The target is a DUF1987 domain-containing protein from Crocinitomix. The site joins its N-terminal strand and the following loop to a helical surface of mixed acidic and hydrophobic side chains. Our binder is a 114-residue nanobody.

Target sequence: MDVITEGSKRTPKIRADFDDGIIEISGISLPENAYDYFLPLHELLDNYITNPRERTTLNFKMEYLNTGSALSVRNLILKLNNKLPKGTLDVNWFYELDDIDILETGQELASLFDNCTFQYIEVDEF

Starting nanobody: QVQLQESGGGLVQAGGSLRLSCAASGSTSPIDYMGWYRQAPGKQREFVAISLSKSTVYAGSVKGRFTISRDNAKNTVYLQMNSLEPEDTAVYYCNVNDGGTIYWGQGTQVTVSA

Modelled complex:
Amino acid sequence: MDVITEGSKRTPKIRADFDDGIIEISGISLPENAYDYFLPLHELLDNYITNPRERTTLNFKMEYLNTGSALSVRNLILKLNNKLPKGTLDVNWFYELDDIDILETGQELASLFDNCTFQYIEVDEF
Amino acid sequence: QVQLQESGGGLVQAGGSLRLSCAASGSTSPIDYMGWYRQAPGKQREFVAISLSKSTVYAGSVKGRFTISRDNAKNTVYLQMNSLEPEDTAVYYCNVNDGGTIYWGQGTQVTVSA
């Protein structure tokens, strides 16, 4: 896994292994400008989708998302949903036990996509 | 507050070279990534190159001609631009991720004449 951004108390950590087709975003997302924060990942994904692996896995381990971050997450998933070969995208939405807000955010996002397997994975704590 | 100081722009003939520098000062956090974007007149700002923790990424149009490098002791990123073409004419902006906040420089003009 290569670290794209380390993150902070208010911004998520982003890691990727493009040789294995795995991208992981974790932590708290309250960036001042979510578009700018996620821009490097968008550039890397534009390159990846020109020669993707047989399967692509997108892992979200979010403790919190503000509205701008939720839009950015939607756009990341949408890029892969629209550009990858049919049936080759897995999205794993992790949520802590009793975190109904994060679970509901994942459920809302999942309703927007028709070319991925979207799973909800409960954990005790991150 | 991080302040970014770009330098190294100018006028050069096609086939020539320039080296851009961007120094970040005032950081209270580890600087995460540093990168370069450019904006030509009448066009949208576009990605040029980025220096991540373990890798570098280039736009296809500059790969093989441009080299990004970074001096972490000075919090400075460089862009070596070789084999310049008139299509490389633009304002070049550095950006940095410092503690999760994205900062942009004011830009430096690069003009490549035929």

Every structure and binding outcome here is computed, and none is measured. Numbering runs sequentially along each chain, without an antibody scheme.

Initially, the binder's D32, Y33, L52 and S55 meet the target's N-terminal stretch, while Y33, other loop residues and several framework aromatics meet the helix. Each variant is made from the best design so far, the baseline, and compared with it.

## D32Y and I102L

Q: What happens to binding if we go with D32Y and I102L?

A: It is predicted to weaken. In CDR1, tyrosine loses the aspartate's hydrogen bond to the target's E6 backbone. In CDR3, residue 102 moves from target D36 and Y37 to L39 and P40, and the whole binder shifts. We cannot separate the two mutations' effects, and keep neither.

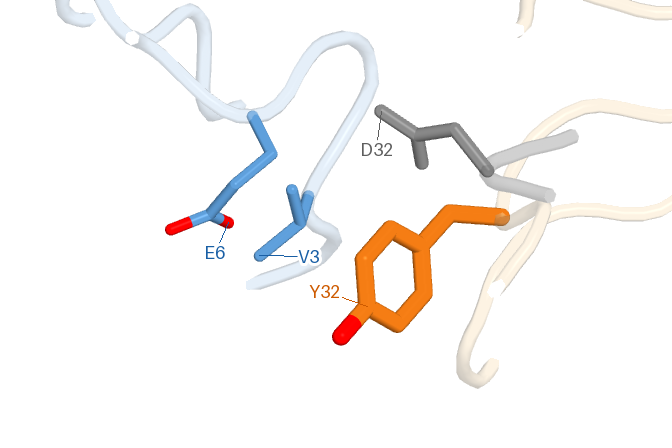
D32Y near target V3 and E6, with the old binder laid onto the new pose, the old side chain gray, the new orange and target residues blue. Dashes in these pictures mark polar contacts in a single prediction; the text follows the consensus of the predictions, so the two can differ.

## K54Y and G99L

Q: Briefly, what do K54Y and G99L do to binding?

A: They severely impair it in the prediction. Binder K54, in CDR2, only grazes target D2, and G99, in CDR3, brushes target S8 and T11. With both replaced, the nanobody cannot be placed reliably, so we have no new contacts to explain the loss.

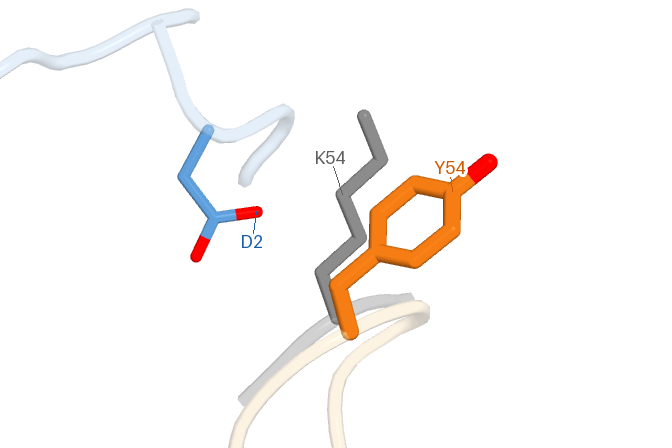
K54Y beside target D2, with the variant laid onto the earlier design's pose.

## D32I

Q: Would you call D32I a favourable change for binding?

A: No, it is predicted to be very unfavourable. The aspartate rests against target T5 and E6 and hydrogen-bonds to the E6 backbone. Isoleucine's branched hydrocarbon cannot make that bond, which may be why no dependable binding arrangement emerges.

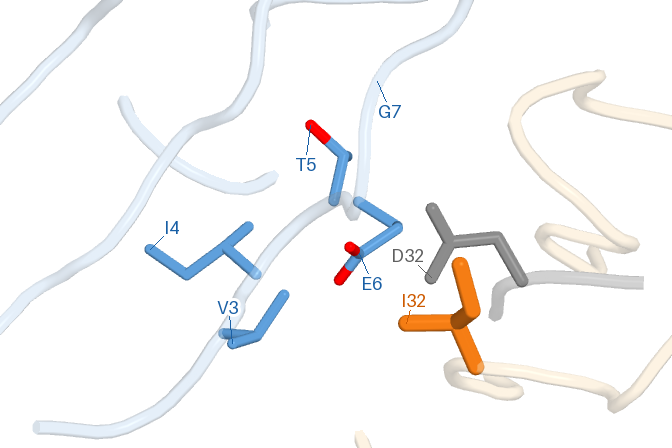
D32I with the target stretch from V3 to G7.

## T101R

Q: Does the T101R variant retain less affinity than the baseline?

A: No, it is predicted to hold more. Threonine at this CDR3 position has no consistent partner, whereas arginine lies against target E32 and forms a salt bridge with it. A long, positive side chain apparently reaches an acid that threonine cannot. T101R enters the baseline.

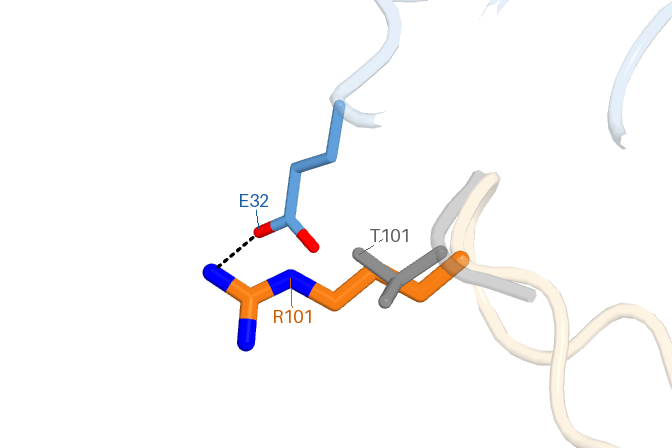
T101R and target E32.

## G100S

Q: Can you tell me whether G100S makes this a weaker binder?

A: Yes, it is modelled as weaker. This CDR3 glycine skims target S8, T11 and Y37, and serine adds a hydrogen bond to S8. Other contacts come and go, with binder Y37 losing target L39 and binder I50 losing target P40. The rearrangement may cost more than the new bond earns.

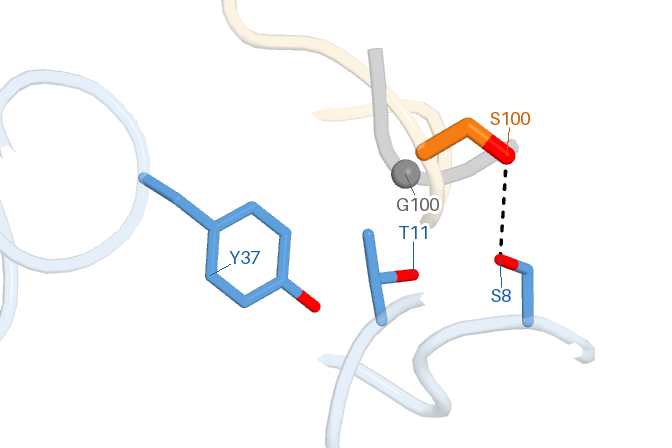
G100S among target S8, T11 and Y37.

## G100S and I102V

Q: What happens if we combine G100S with I102V?

A: Predicted binding improves. Valine, one carbon smaller, keeps isoleucine's contacts with target D36 and Y37, while binder S100 now touches the target only lightly. Binder L52 gains target L44, and binder Y33 trades target T5 for I4.

Since G100S alone does worse, I102V makes the difference, at least alongside serine. Perhaps the smaller side chain lets the surfaces settle together better. Both mutations join T101R in the baseline.

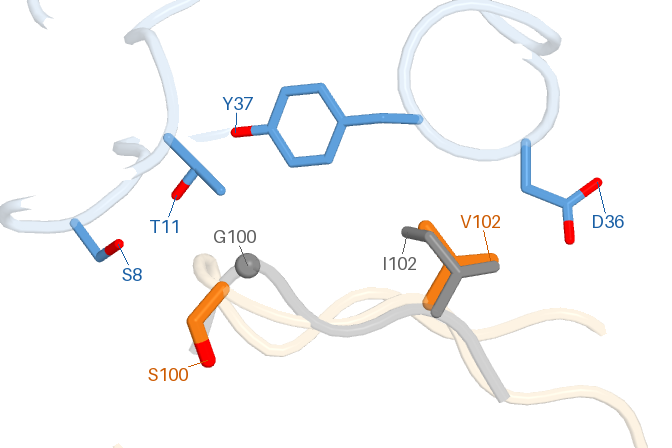
I102V and G100S with target S8, T11, D36 and Y37.

## L52Y

Q: In brief, how does L52Y affect binding?

A: It has little predicted effect. In CDR2, tyrosine preserves leucine's hydrophobic contacts with target I4 and L44 but drops D2, and neighbouring binder S53 loses its hydrogen bonds. The patch seems to accept a ring without rewarding it, so leucine stays.

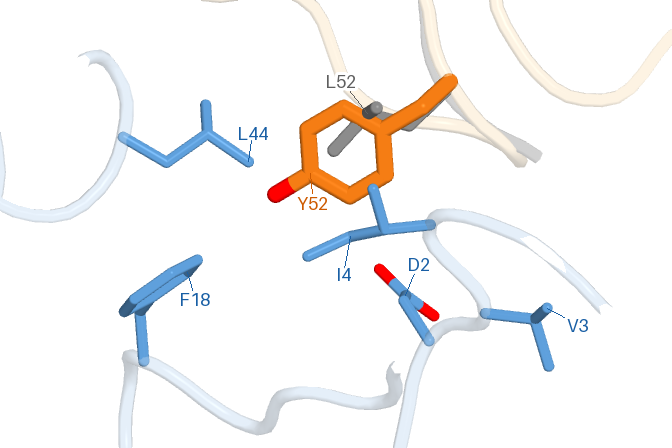
L52Y with target D2, V3, I4, F18 and L44.

## G99Y

Q: Could you say whether G99Y is favourable for binding?

A: No, the computed effect is strongly unfavourable. In the current baseline, G99 hydrogen-bonds through its backbone to target T11 and Y37. Tyrosine keeps those bonds and adds contact with target E6 and G7, but binder D32, Y33 and L52 lose their packing against target E6, I4 and L44, respectively. The ring probably wedges other parts of the interface out of position.

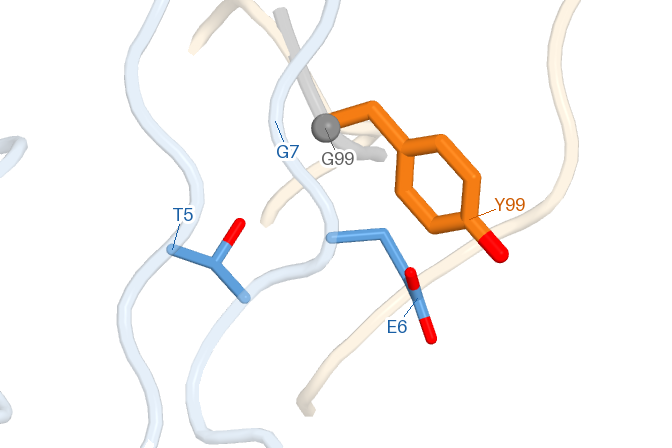
G99Y beside target T5, E6 and G7.

## Y58W and G99A

Q: Does the variant with Y58W and G99A retain less affinity?

A: Yes, its expected affinity is lower. Either aromatic at CDR2 position 58 scarcely reaches target N47. Alanine preserves the backbone bonds at 99 and adds contact with target G7. These contacts do not explain the decline, and either mutation could be responsible.

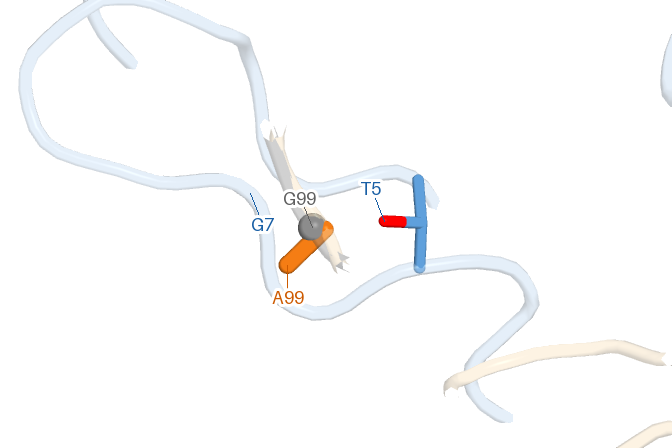
G99A next to target T5 and G7.

## V57W

Q: Does V57W make the nanobody a weaker binder?

A: No, it is predicted to be about equivalent. This CDR2 valine sits against target L44 and N47, while tryptophan touches L44 and F18. Meanwhile, binder L52 loses target L44, and binder S53 loses some hydrogen bonding. Gains and losses plausibly cancel, and we keep valine.

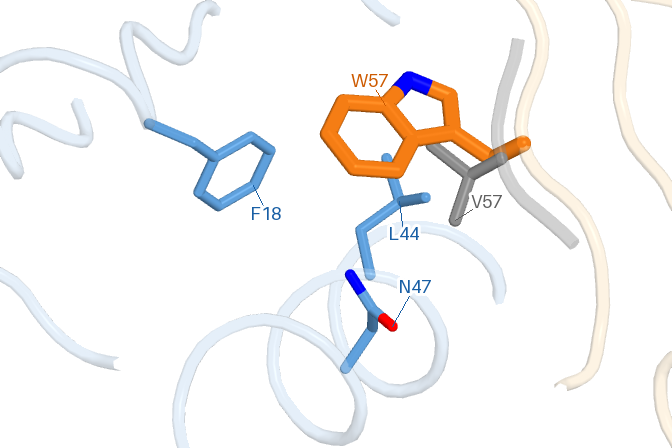
V57W with target F18, L44 and N47.

## S53K

Q: What happens to binding with S53K?

A: Nothing much, according to the prediction. In CDR2, lysine gives up serine's hydrogen bonds to target D2 and the V3 backbone for a salt bridge with target E6. Binder K54 also gains a bond to the target's M1 backbone. It looks like an even exchange of polar contacts, and the baseline stands.

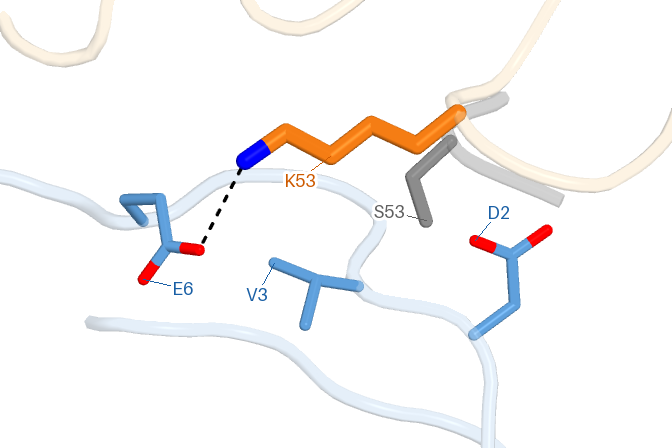
S53K with target D2, V3 and E6.

## D32M and N97Y

Q: Briefly, what do D32M and N97Y mean for binding?

A: They greatly impair modelled binding. Methionine touches target V3 but forfeits the aspartate's hydrogen bonds to T5 and E6. In CDR3, tyrosine replaces a marginal contact with a hydrogen bond to target T5 and packing against P40, yet binder Y33, Y37 and V57 all lose contacts. The earlier D32I result makes position 32 a suspect, though N97Y may contribute.

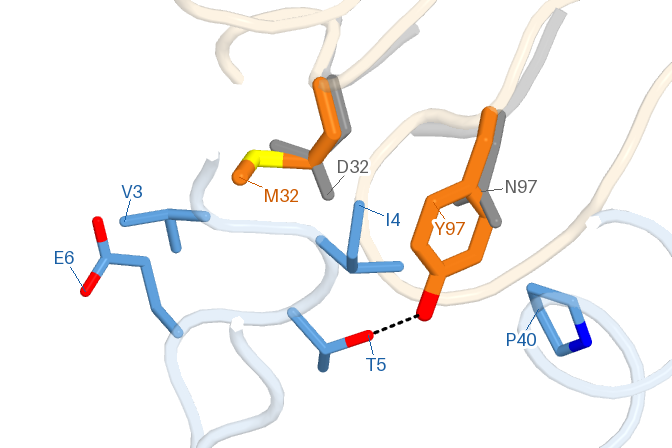
D32M and N97Y near target V3 to E6 and P40, with the old binder laid onto the new pose.

## D32I and V57A

Q: Is D32I together with V57A favourable for binding?

A: No, it is computed to be highly unfavourable, and the binder's placement is uncertain. Isoleucine removes the group that bonds to target T5 and E6, while alanine offers less surface to target L44 and N47. D32I was already damaging alone, so we learn little about V57A.

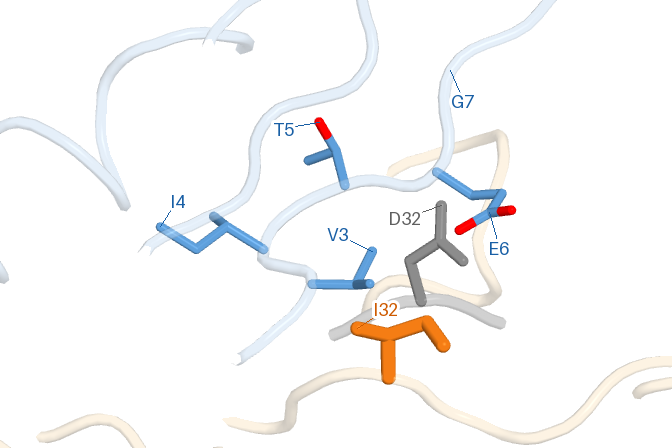
D32I alongside target V3, I4, T5, E6 and G7.

## D32N and G99R

Q: Does a variant carrying D32N and G99R hold less affinity than the baseline?

A: Yes, far less is predicted, with no trustworthy model of the complex. Asparagine resembles aspartate in size but presents a neutral amide to target T5 and E6. Arginine adds bulk where glycine's backbone meets target T11 and Y37. Either could disturb the fit.

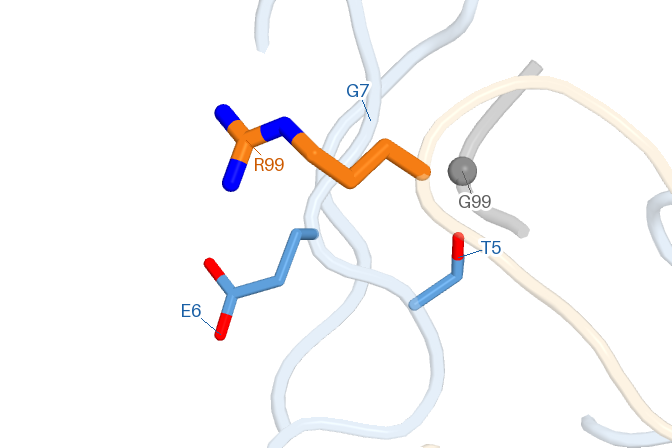
G99R near target T5, E6 and G7.

## D32N and Y33R

Q: Would you expect D32N with Y33R to give a weaker binder?

A: Yes, a much weaker one in the prediction, and no convincing pose appears. Besides altering the aspartate, this replaces the CDR1 ring lying on target I4 and P40 with a charged group. That probably suits a hydrophobic patch poorly, but neither mutation is tested alone.

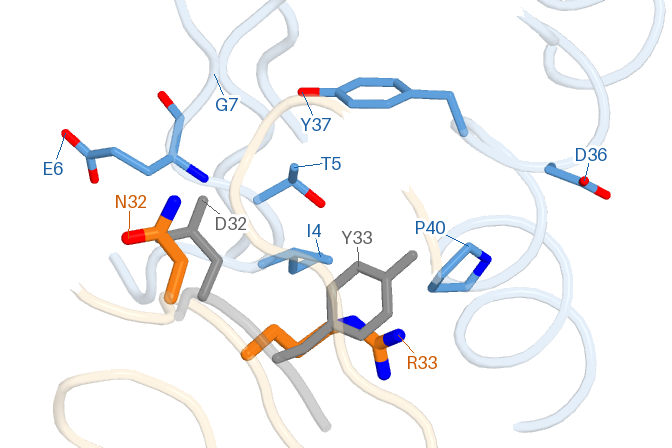
D32N and Y33R with target I4 to G7, D36, Y37 and P40.

## K54R and G99S

Q: What happens if we go with K54R and G99S?

A: Computed binding is roughly unchanged. Arginine keeps lysine's backbone bond to target D2, though not its packing. Serine keeps the backbone bonds to target T11 and Y37 and touches G7. A small side chain thus seems tolerable at 99, at least in this pairing. Neither mutation is carried forward.

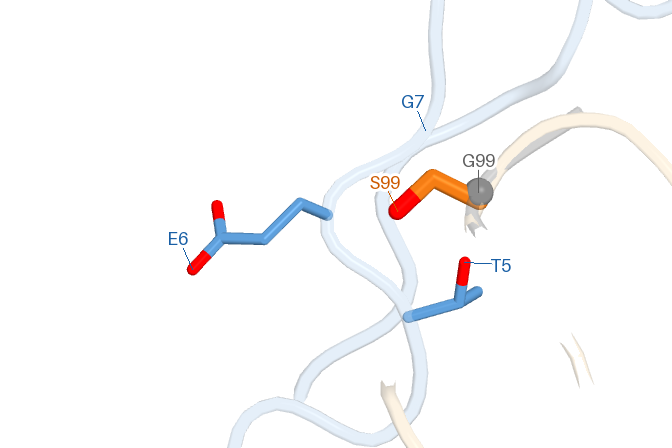
G99S beside target T5, E6 and G7.

## G99F

Q: In short, what does G99F do to binding?

A: It sharply reduces predicted binding. Phenylalanine leans on target E6, and the backbone bond to target Y37 disappears. Binder D32, Y33 and L52 lose the same packing as with G99Y, which suggests that ring bulk is the shared problem.

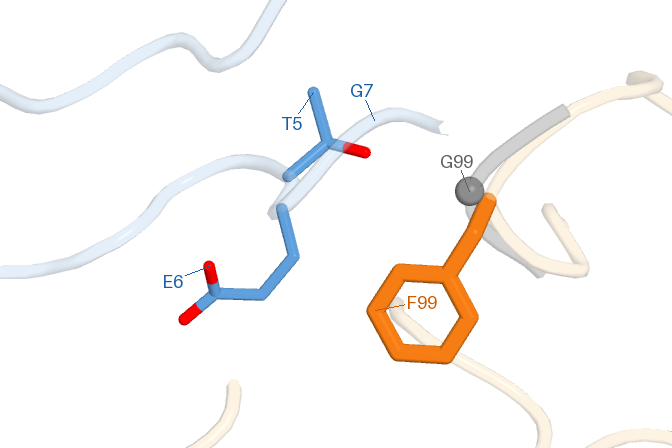
G99F with target T5, E6 and G7.

## The resulting design

The best design carries G100S, T101R and I102V, all in CDR3. It is predicted to bind far better than the start, and its interface is modelled with confidence.

Final sequence: QVQLQESGGGLVQAGGSLRLSCAASGSTSPIDYMGWYRQAPGKQREFVAISLSKSTVYAGSVKGRFTISRDNAKNTVYLQMNSLEPEDTAVYYCNVNDGSRVYWGQGTQVTVSA

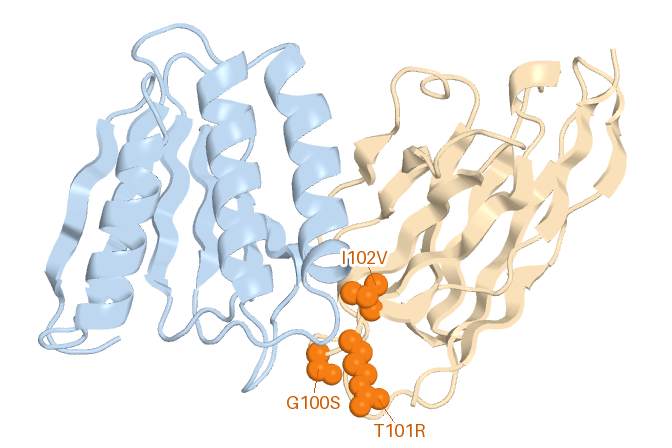
The whole final complex, with the target pale blue, the binder pale orange and the side chains from G100S, T101R and I102V as orange spheres.

So what does this target want? Along its N-terminal stretch, the predictions favour hydrogen bonding. Binder D32 engages target T5 and E6, and every variant replacing it fares worse. Binder S53, K54 and S55 gather around target D2, partly through their backbones, and tolerate some polar substitutions at 53 and 54.

Hydrophobic side chains cover the strand and helix: binder Y33 on target I4 and P40, and binder L52 and V57 around target L44. The framework aromatics Y37, F47 and W104 cover target D36, L39 and E43 between them. Larger rings at binder 52 or 57 bring no predicted gain.

In CDR3, the predictions favour glycine, or possibly serine, at 99, arginine at 101 to reach target E32, and a compact valine at 102, with serine at 100 supported only alongside that valine. They argue against bulk at 99, against giving up D32, and against adding a local contact at the expense of packing elsewhere.